Researcher: The target is the YjbR protein from Sphingobacterium: MLTEINAYMHLKKYISFNELADLDMSIFYFKKRPFVVMDLFNEKIYFNECGLEWLRTEKQVELPVQWIRSKYLPTKNWVGLVVDSKKDDLIKQLIDEFYLATYNMLLRN

The starting minibinder is: EIEIKENIETKDRDNGKATLLRTIQGIKKEDGNKYALINQIYKIKDDDEERIILLEFKIVNGKIRSEKKKEYPLSELEEVLEIAREKLKEFLQ

The two are predicted to dock like this:
């Protein structure tokens, strides 16, 4: 459920957000780097693709997700999936994995 | 309708703890639209600090239209509960 996912995001350390009301989107930042984009209207969640590459190369983790792309985000640097209640656990896992990737790319020096 | 729920997210954030203390929400229907106001009150323990997070969701026809987050010292929990209750009263009128 979308409120469950948004709440999970808000509770993580170093997370801030901006609401883009004109676009029905919320952008979540890890410190000052865009980390997750929530498409509130279409109920989709997008992760920064740099985190996916880090997970693949540095941690050698395969994520069993058929990623989709947004036609509304200004770049092609985002991978995403549809949010529904059956995927809450998977999406929380993805949030944790991308959070770890972002942490390691930015806070490990 | 007013709903109060206990915690559903514990020990799932970076070795910190988040406890859902209250969910204060209501639903109304106007002119064929369904509106909801949800306020969730969490206690967060990060390192040696405990604080309160108030999350607000405004929902129209099942879609989130706005969300707000505000943090308070733990000592203000009763004030935060009253803030959420007053928001609900205004919403239902």
């Amino acid at each position: 459920m979308l409120t469950e996912i948004n709440a999970y995001m808000h509770l993580k350390k170093y997370i801030s957000f901006n609401e883009l009301a004109d676009l029905d989107m919320s952008i979540f930042y890890f410190k000052k780097r865009p980390f997750v984009v929530m498409d509130l209207f279409n109920e989709k969640i997008y992760f920064n693709e740099c985190g996916l590459e880090w997970l693949r190369t540095e941690k050698q983790v395969e994520l069993p997700v058929q990623w989709i792309r947004s036609k509304y985000l200004p770049t092609k640097n985002w991978v995403g999936l549809v949010v529904d209640s059956k995927k809450d656990d998977l999406i929380k896992q993805l949030i944790d994995e991308f959070y770890l990737a972002t942490y390691n790319m930015l806070l490990r020096n | 309708e007013i709903e109060i729920k206990e915690n559903i997210e514990t020990k799932d954030r970076d070795n910190g703890k988040a406890t859902l203390l209250r969910t204060i929400q209501g639903i109304k229907k106007e002119d064929g639209n369904k509106y909801a106001l949800i306020n969730q009150i969490y206690k967060i323990k990060d390192d040696d600090e405990e604080r309160i997070i108030l999350l607000e969701f405004k929902i129209v026809n099942g879609k989130i239209r706005s969300e707000k987050k505000k943090e308070y010292p733990l000592s203000e929990l009763e004030e935060v509960l009253e803030i959420a209750r007053e928001k609900l009263k205004e919403f239902l009128q």

Modeller: All structures and binding outcomes here are computed, not measured.

Researcher: Is the binder with R13V+I38L worse at binding than the starting design?

Modeller: No, it is predicted to be better, and both changes stay. On strand 2, R13 hydrogen-bonds to the backbone of target L11, whereas V13 rests against target Y8 and L11. On strand 4, L38 gains contact with target T3. Added nonpolar contact may explain the gain, but neither change is isolated.

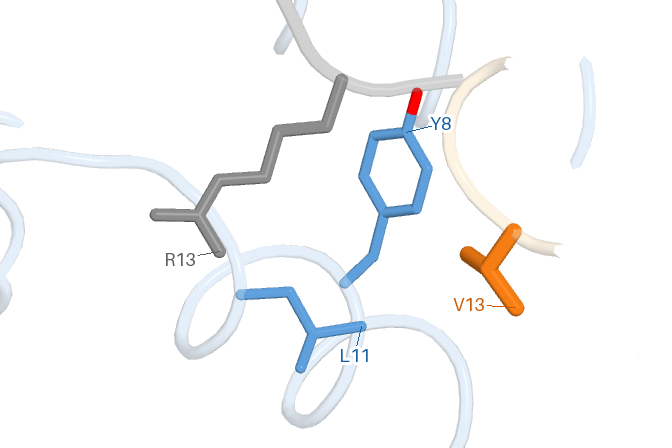
R13V near target Y8 and L11, with the old binder overlaid on the new pose (old side chain gray, new orange, target blue). Dashes in these pictures mark polar contacts in a single prediction; the text goes by what most predictions agree on, which may be fewer bonds.

Researcher: What would you anticipate from F57M+E67A?

Modeller: A large decline in predicted binding. M57 keeps target T3 but loses target N6. Alanine at 67, on strand 6, gives up glutamate's hydrogen bonds to target N6, H10 and S26 and its contact with F17, leaving only a backbone bond to target E19.

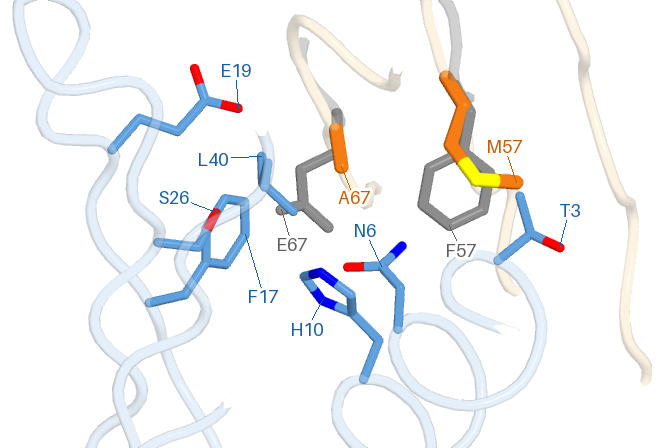
F57M+E67A with target T3, N6, H10 and S26.

Researcher: Is it correct that V13I+F57M outperforms the best design so far?

Modeller: No, predicted binding is on par, so neither is kept. I13 touches the same residues as valine, and M57 again loses target N6. Since methionine seems tolerable here, E67A probably caused most of the previous decline.

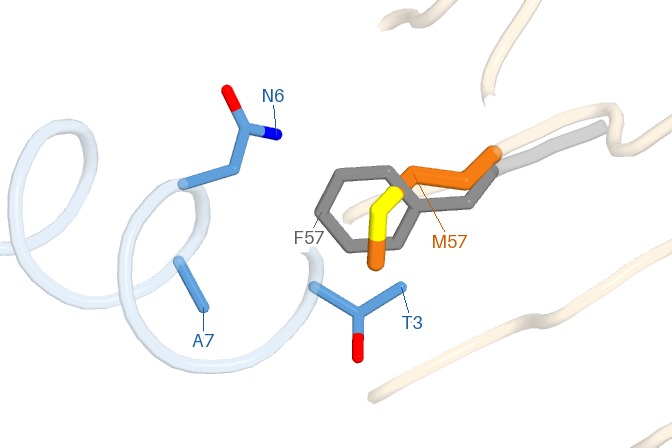
F57M beside target T3, N6 and A7.

Researcher: What is your verdict on D46Q: help, hindrance or neither?

Modeller: Neither, by prediction, so D46 stays. Aspartate only grazes target K13, while glutamine lies against it and hydrogen-bonds to the backbone of target L11. The added contacts bring no evident benefit.

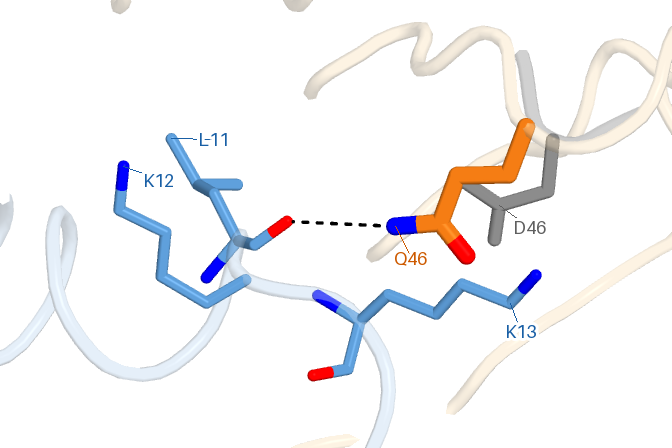
D46Q beside target L11, K12 and K13.

Researcher: I'm worried L55D+E67Q might wreck binding. Should I be?

Modeller: Yes, binding is predicted to worsen sharply, and the candidate cannot be placed reliably on the target. Binder L55, on strand 5, normally covers target A7 and H10. Burying a charge there could be costly, though position 67 changes too.

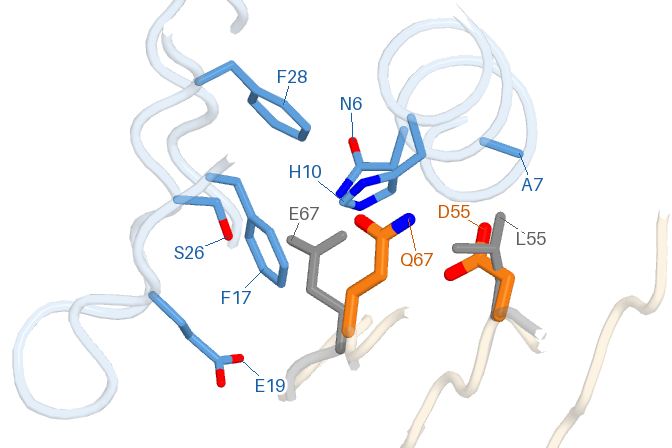
L55D+E67Q overlaid on the earlier pose, near target N6, A7 and H10.

Researcher: Does D46S bind worse than the best design so far?

Modeller: No, it is predicted to be equivalent, and is not adopted. Serine, like aspartate, only brushes target K13, suggesting that this strand 4 position contributes little.

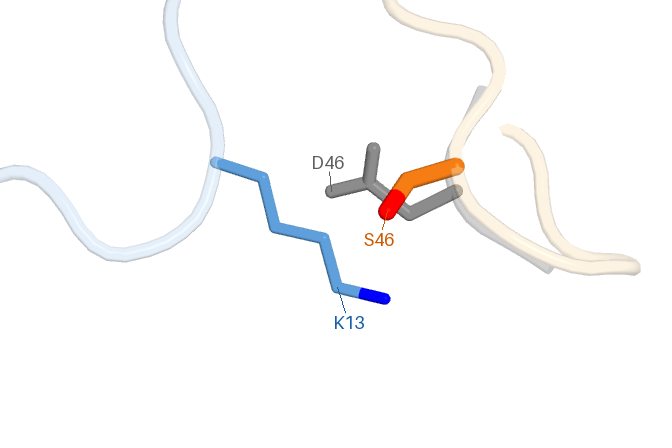
D46S beside target K13.

Researcher: What would you expect from L38V+L55G?

Modeller: A steep decline in predicted binding, with no dependable bound arrangement. Valine shortens the side chain touching target T3, and glycine removes the one covering target A7 and H10. Glycine may also destabilize the strand.

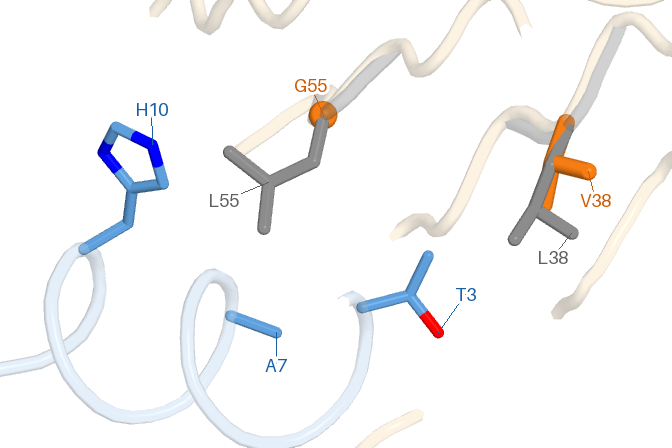
L38V+L55G overlaid on the earlier pose, near target T3, A7 and H10.

Researcher: Is it fair to say Y42E+E67D beats the best design so far?

Modeller: No, it is predicted to underperform badly, and its placement is uncertain. Glutamate puts a charge where binder Y42, on strand 4, meets the nonpolar target A7 and L11. Aspartate at 67 may be too short to preserve glutamate's hydrogen bonds. Either could be responsible.

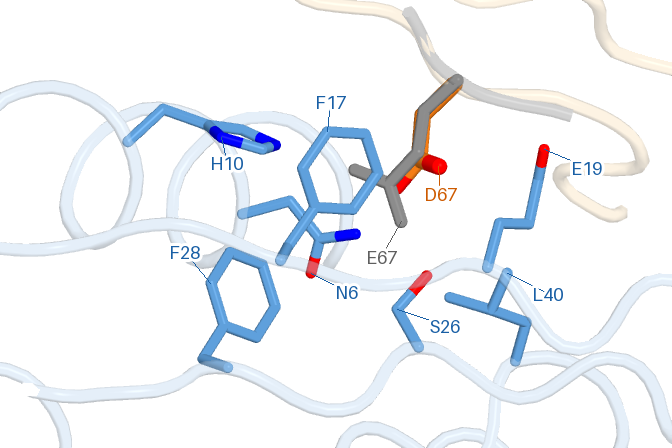
E67D overlaid on the earlier pose, near target N6, H10 and S26.

Researcher: Is I64L a help, a hindrance or neither?

Modeller: A help to predicted binding, and it is carried forward. On strand 6, isoleucine touches target L2, T3 and L40, and leucine keeps L2 and T3. Binder E67 gains packing against target N6, but binder L38, Y42 and F57 lose contacts. The contacts don't readily explain this gain.

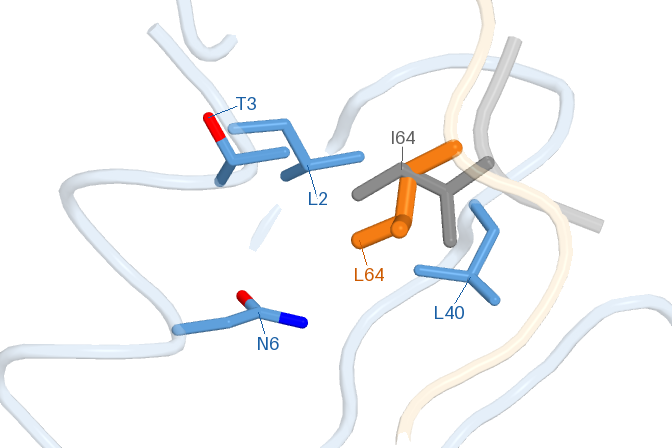
I64L among target L2, T3, N6 and L40.

Researcher: Should I worry that R51K+E67Q might ruin binding?

Modeller: No, it is predicted to enhance binding, and both changes are kept. Neither residue at 51 steadily touches the target. Q67 retains the hydrogen bonds to target N6, H10 and S26 while removing a negative charge near target E19. Relieved repulsion is a plausible cause, though R51K may contribute. This also points to L55D as the problem in L55D+E67Q.

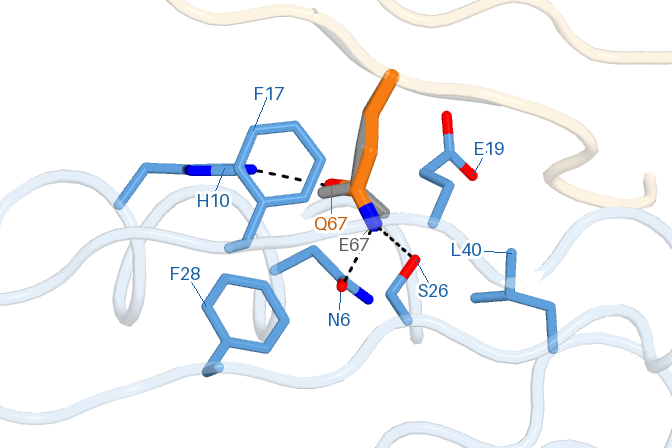
E67Q with target N6, H10, E19 and S26.

Researcher: Is L55H+L64A worse than the best design so far?

Modeller: Yes, far worse in the prediction, which finds no convincing placement. Histidine brings a polar ring to the spot against target A7 and H10. Alanine probably cannot fill the space by target L2, N6 and L40, where binder L64 now sits.

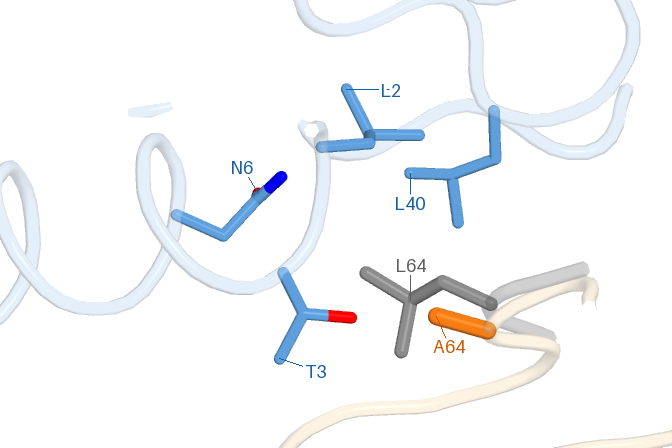
L64A overlaid on the earlier pose, near target L2, N6 and L40.

Researcher: What outcome would you anticipate for F57I+I59N?

Modeller: A large drop in predicted binding, leaving the bound position unresolved. On strand 5, F57 spans target T3, A7 and H10, while binder I59 only skims target T3. Isoleucine may lack the reach of phenylalanine or methionine, or asparagine may unsettle the strand.

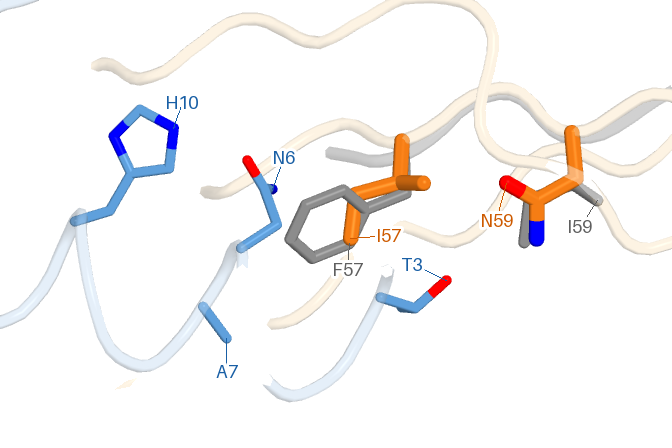
F57I+I59N near target T3, N6, A7 and H10.

Researcher: Would it be correct to say L64D outperforms the best design so far?

Modeller: No, it is predicted to underperform. Aspartate makes hydrogen bonds to target T3 and N6 but loses leucine's contact with target L2 and L40. The new bonds apparently don't repay the lost hydrophobic packing and the cost of stripping water from a charge.

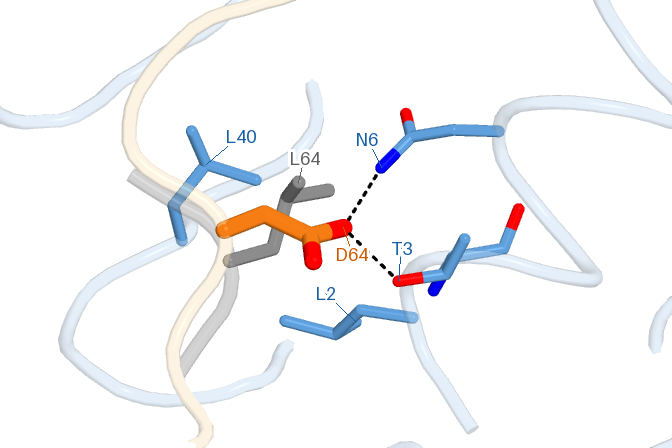
L64D among target L2, T3, N6 and L40.

Researcher: Does L55S+K68N help, hinder or do neither?

Modeller: It greatly hinders predicted binding. S55 loses leucine's hold on target A7 and H10, and binder N68 loses a faint contact with target F17. The binder shifts, and its V13 and D14 part from target Y8. Losing L55 seems the likelier cause, given its closer contact.

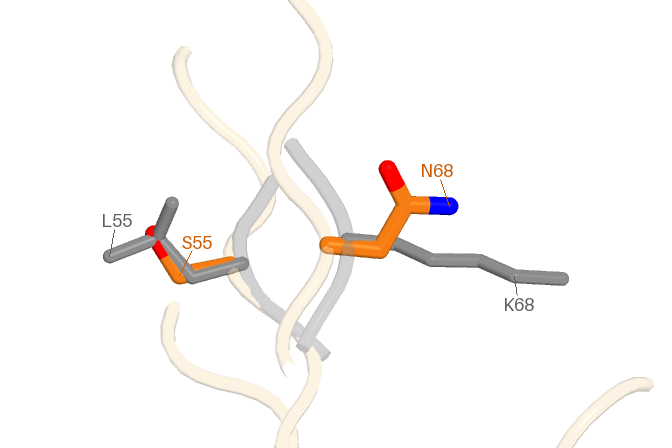
L55S+K68N, with the old binder overlaid on the new pose and no target residue near enough to draw.

Researcher: I'm concerned K63M might spoil binding. Should I be?

Modeller: No, it seems to leave predicted binding alone, so K63 stays. Methionine settles against target F41, which lysine hardly reaches, while binder F57 loses target H10. The exchange brings no clear advantage.

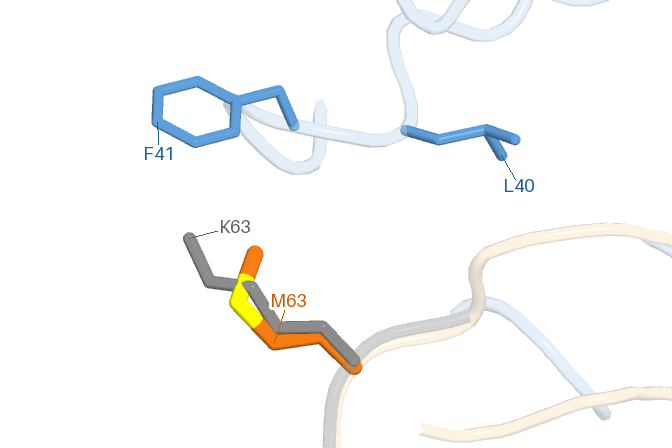
K63M beside target L40 and F41.

Researcher: Is the Q67T candidate worse than the best design so far?

Modeller: No, it is computed to be equivalent, and Q67 remains. Threonine loses the hydrogen bonds to target H10 and S26, but keeps those to N6 and E19 and leans on H10. A neutral side chain bonded to target N6 may be enough.

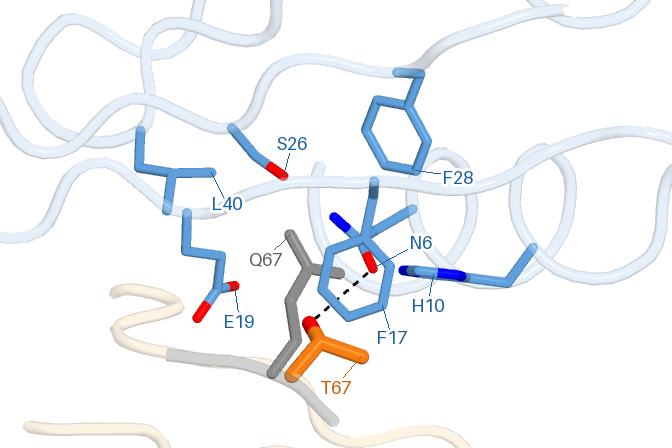
Q67T with target N6, H10, E19 and S26.

Researcher: What would you expect of Y42A+L64N?

Modeller: A large decline in modelled binding. A42 still touches target L11, but binder N64 loses target L2 and scarcely reaches T3, N6 and L40. Binder D14 also loses its hydrogen bond to target Y8. Poorer packing at 64 would agree with L64D, though removing the tyrosine ring may matter too.

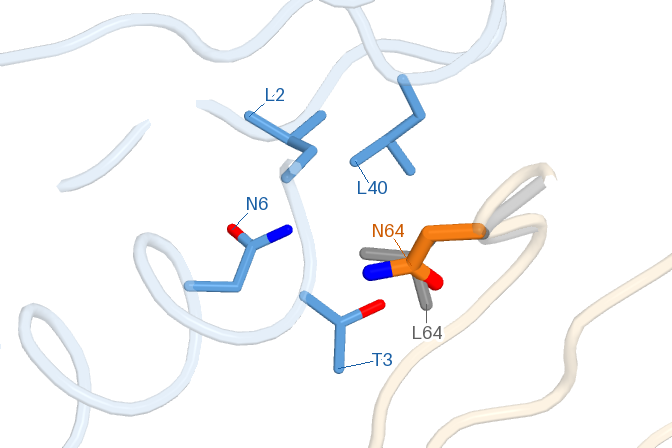
L64N among target L2, T3, N6 and L40.

Researcher: Which design is best overall?

Modeller: The one carrying R13V+I38L+R51K+I64L+E67Q. It is predicted to bind far better than the start, with a confidently modelled interface: EIEIKENIETKDVDNGKATLLRTIQGIKKEDGNKYALLNQIYKIKDDDEEKIILLEFKIVNGKLRSQKKKEYPLSELEEVLEIAREKLKEFLQ

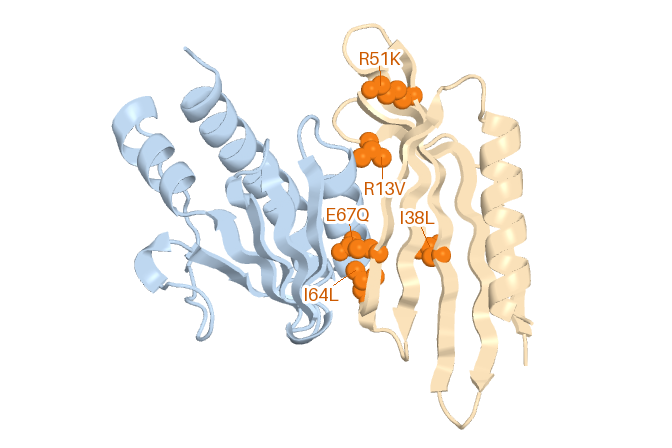
The final complex, with the target pale blue, the binder pale orange and side chains differing from the start as orange spheres.

Researcher: What does this target want from a binder?

Modeller: The predictions favor nonpolar side chains along the target's helical stretch from L2 to L11. On the binder, that means leucine at 55 against target A7 and H10, leucine at 64 by target L2 and L40, and phenylalanine, or perhaps methionine, at 57 over target T3. Valine or isoleucine suits binder position 13, against target Y8 and L11, and binder Y42 is worth keeping. Among these, only position 64 is judged from single changes.

At binder position 67, the predictions favor a neutral hydrogen-bonding residue, glutamine or threonine, that reaches target N6 without placing a negative charge beside target E19. Extra contacts from binder positions 46 and 63 offer little. Avoid small, polar or charged replacements at 42, 55 and 64, and be wary of alanine or aspartate at 67 and of F57I+I59N: every candidate with such a change is predicted to bind worse.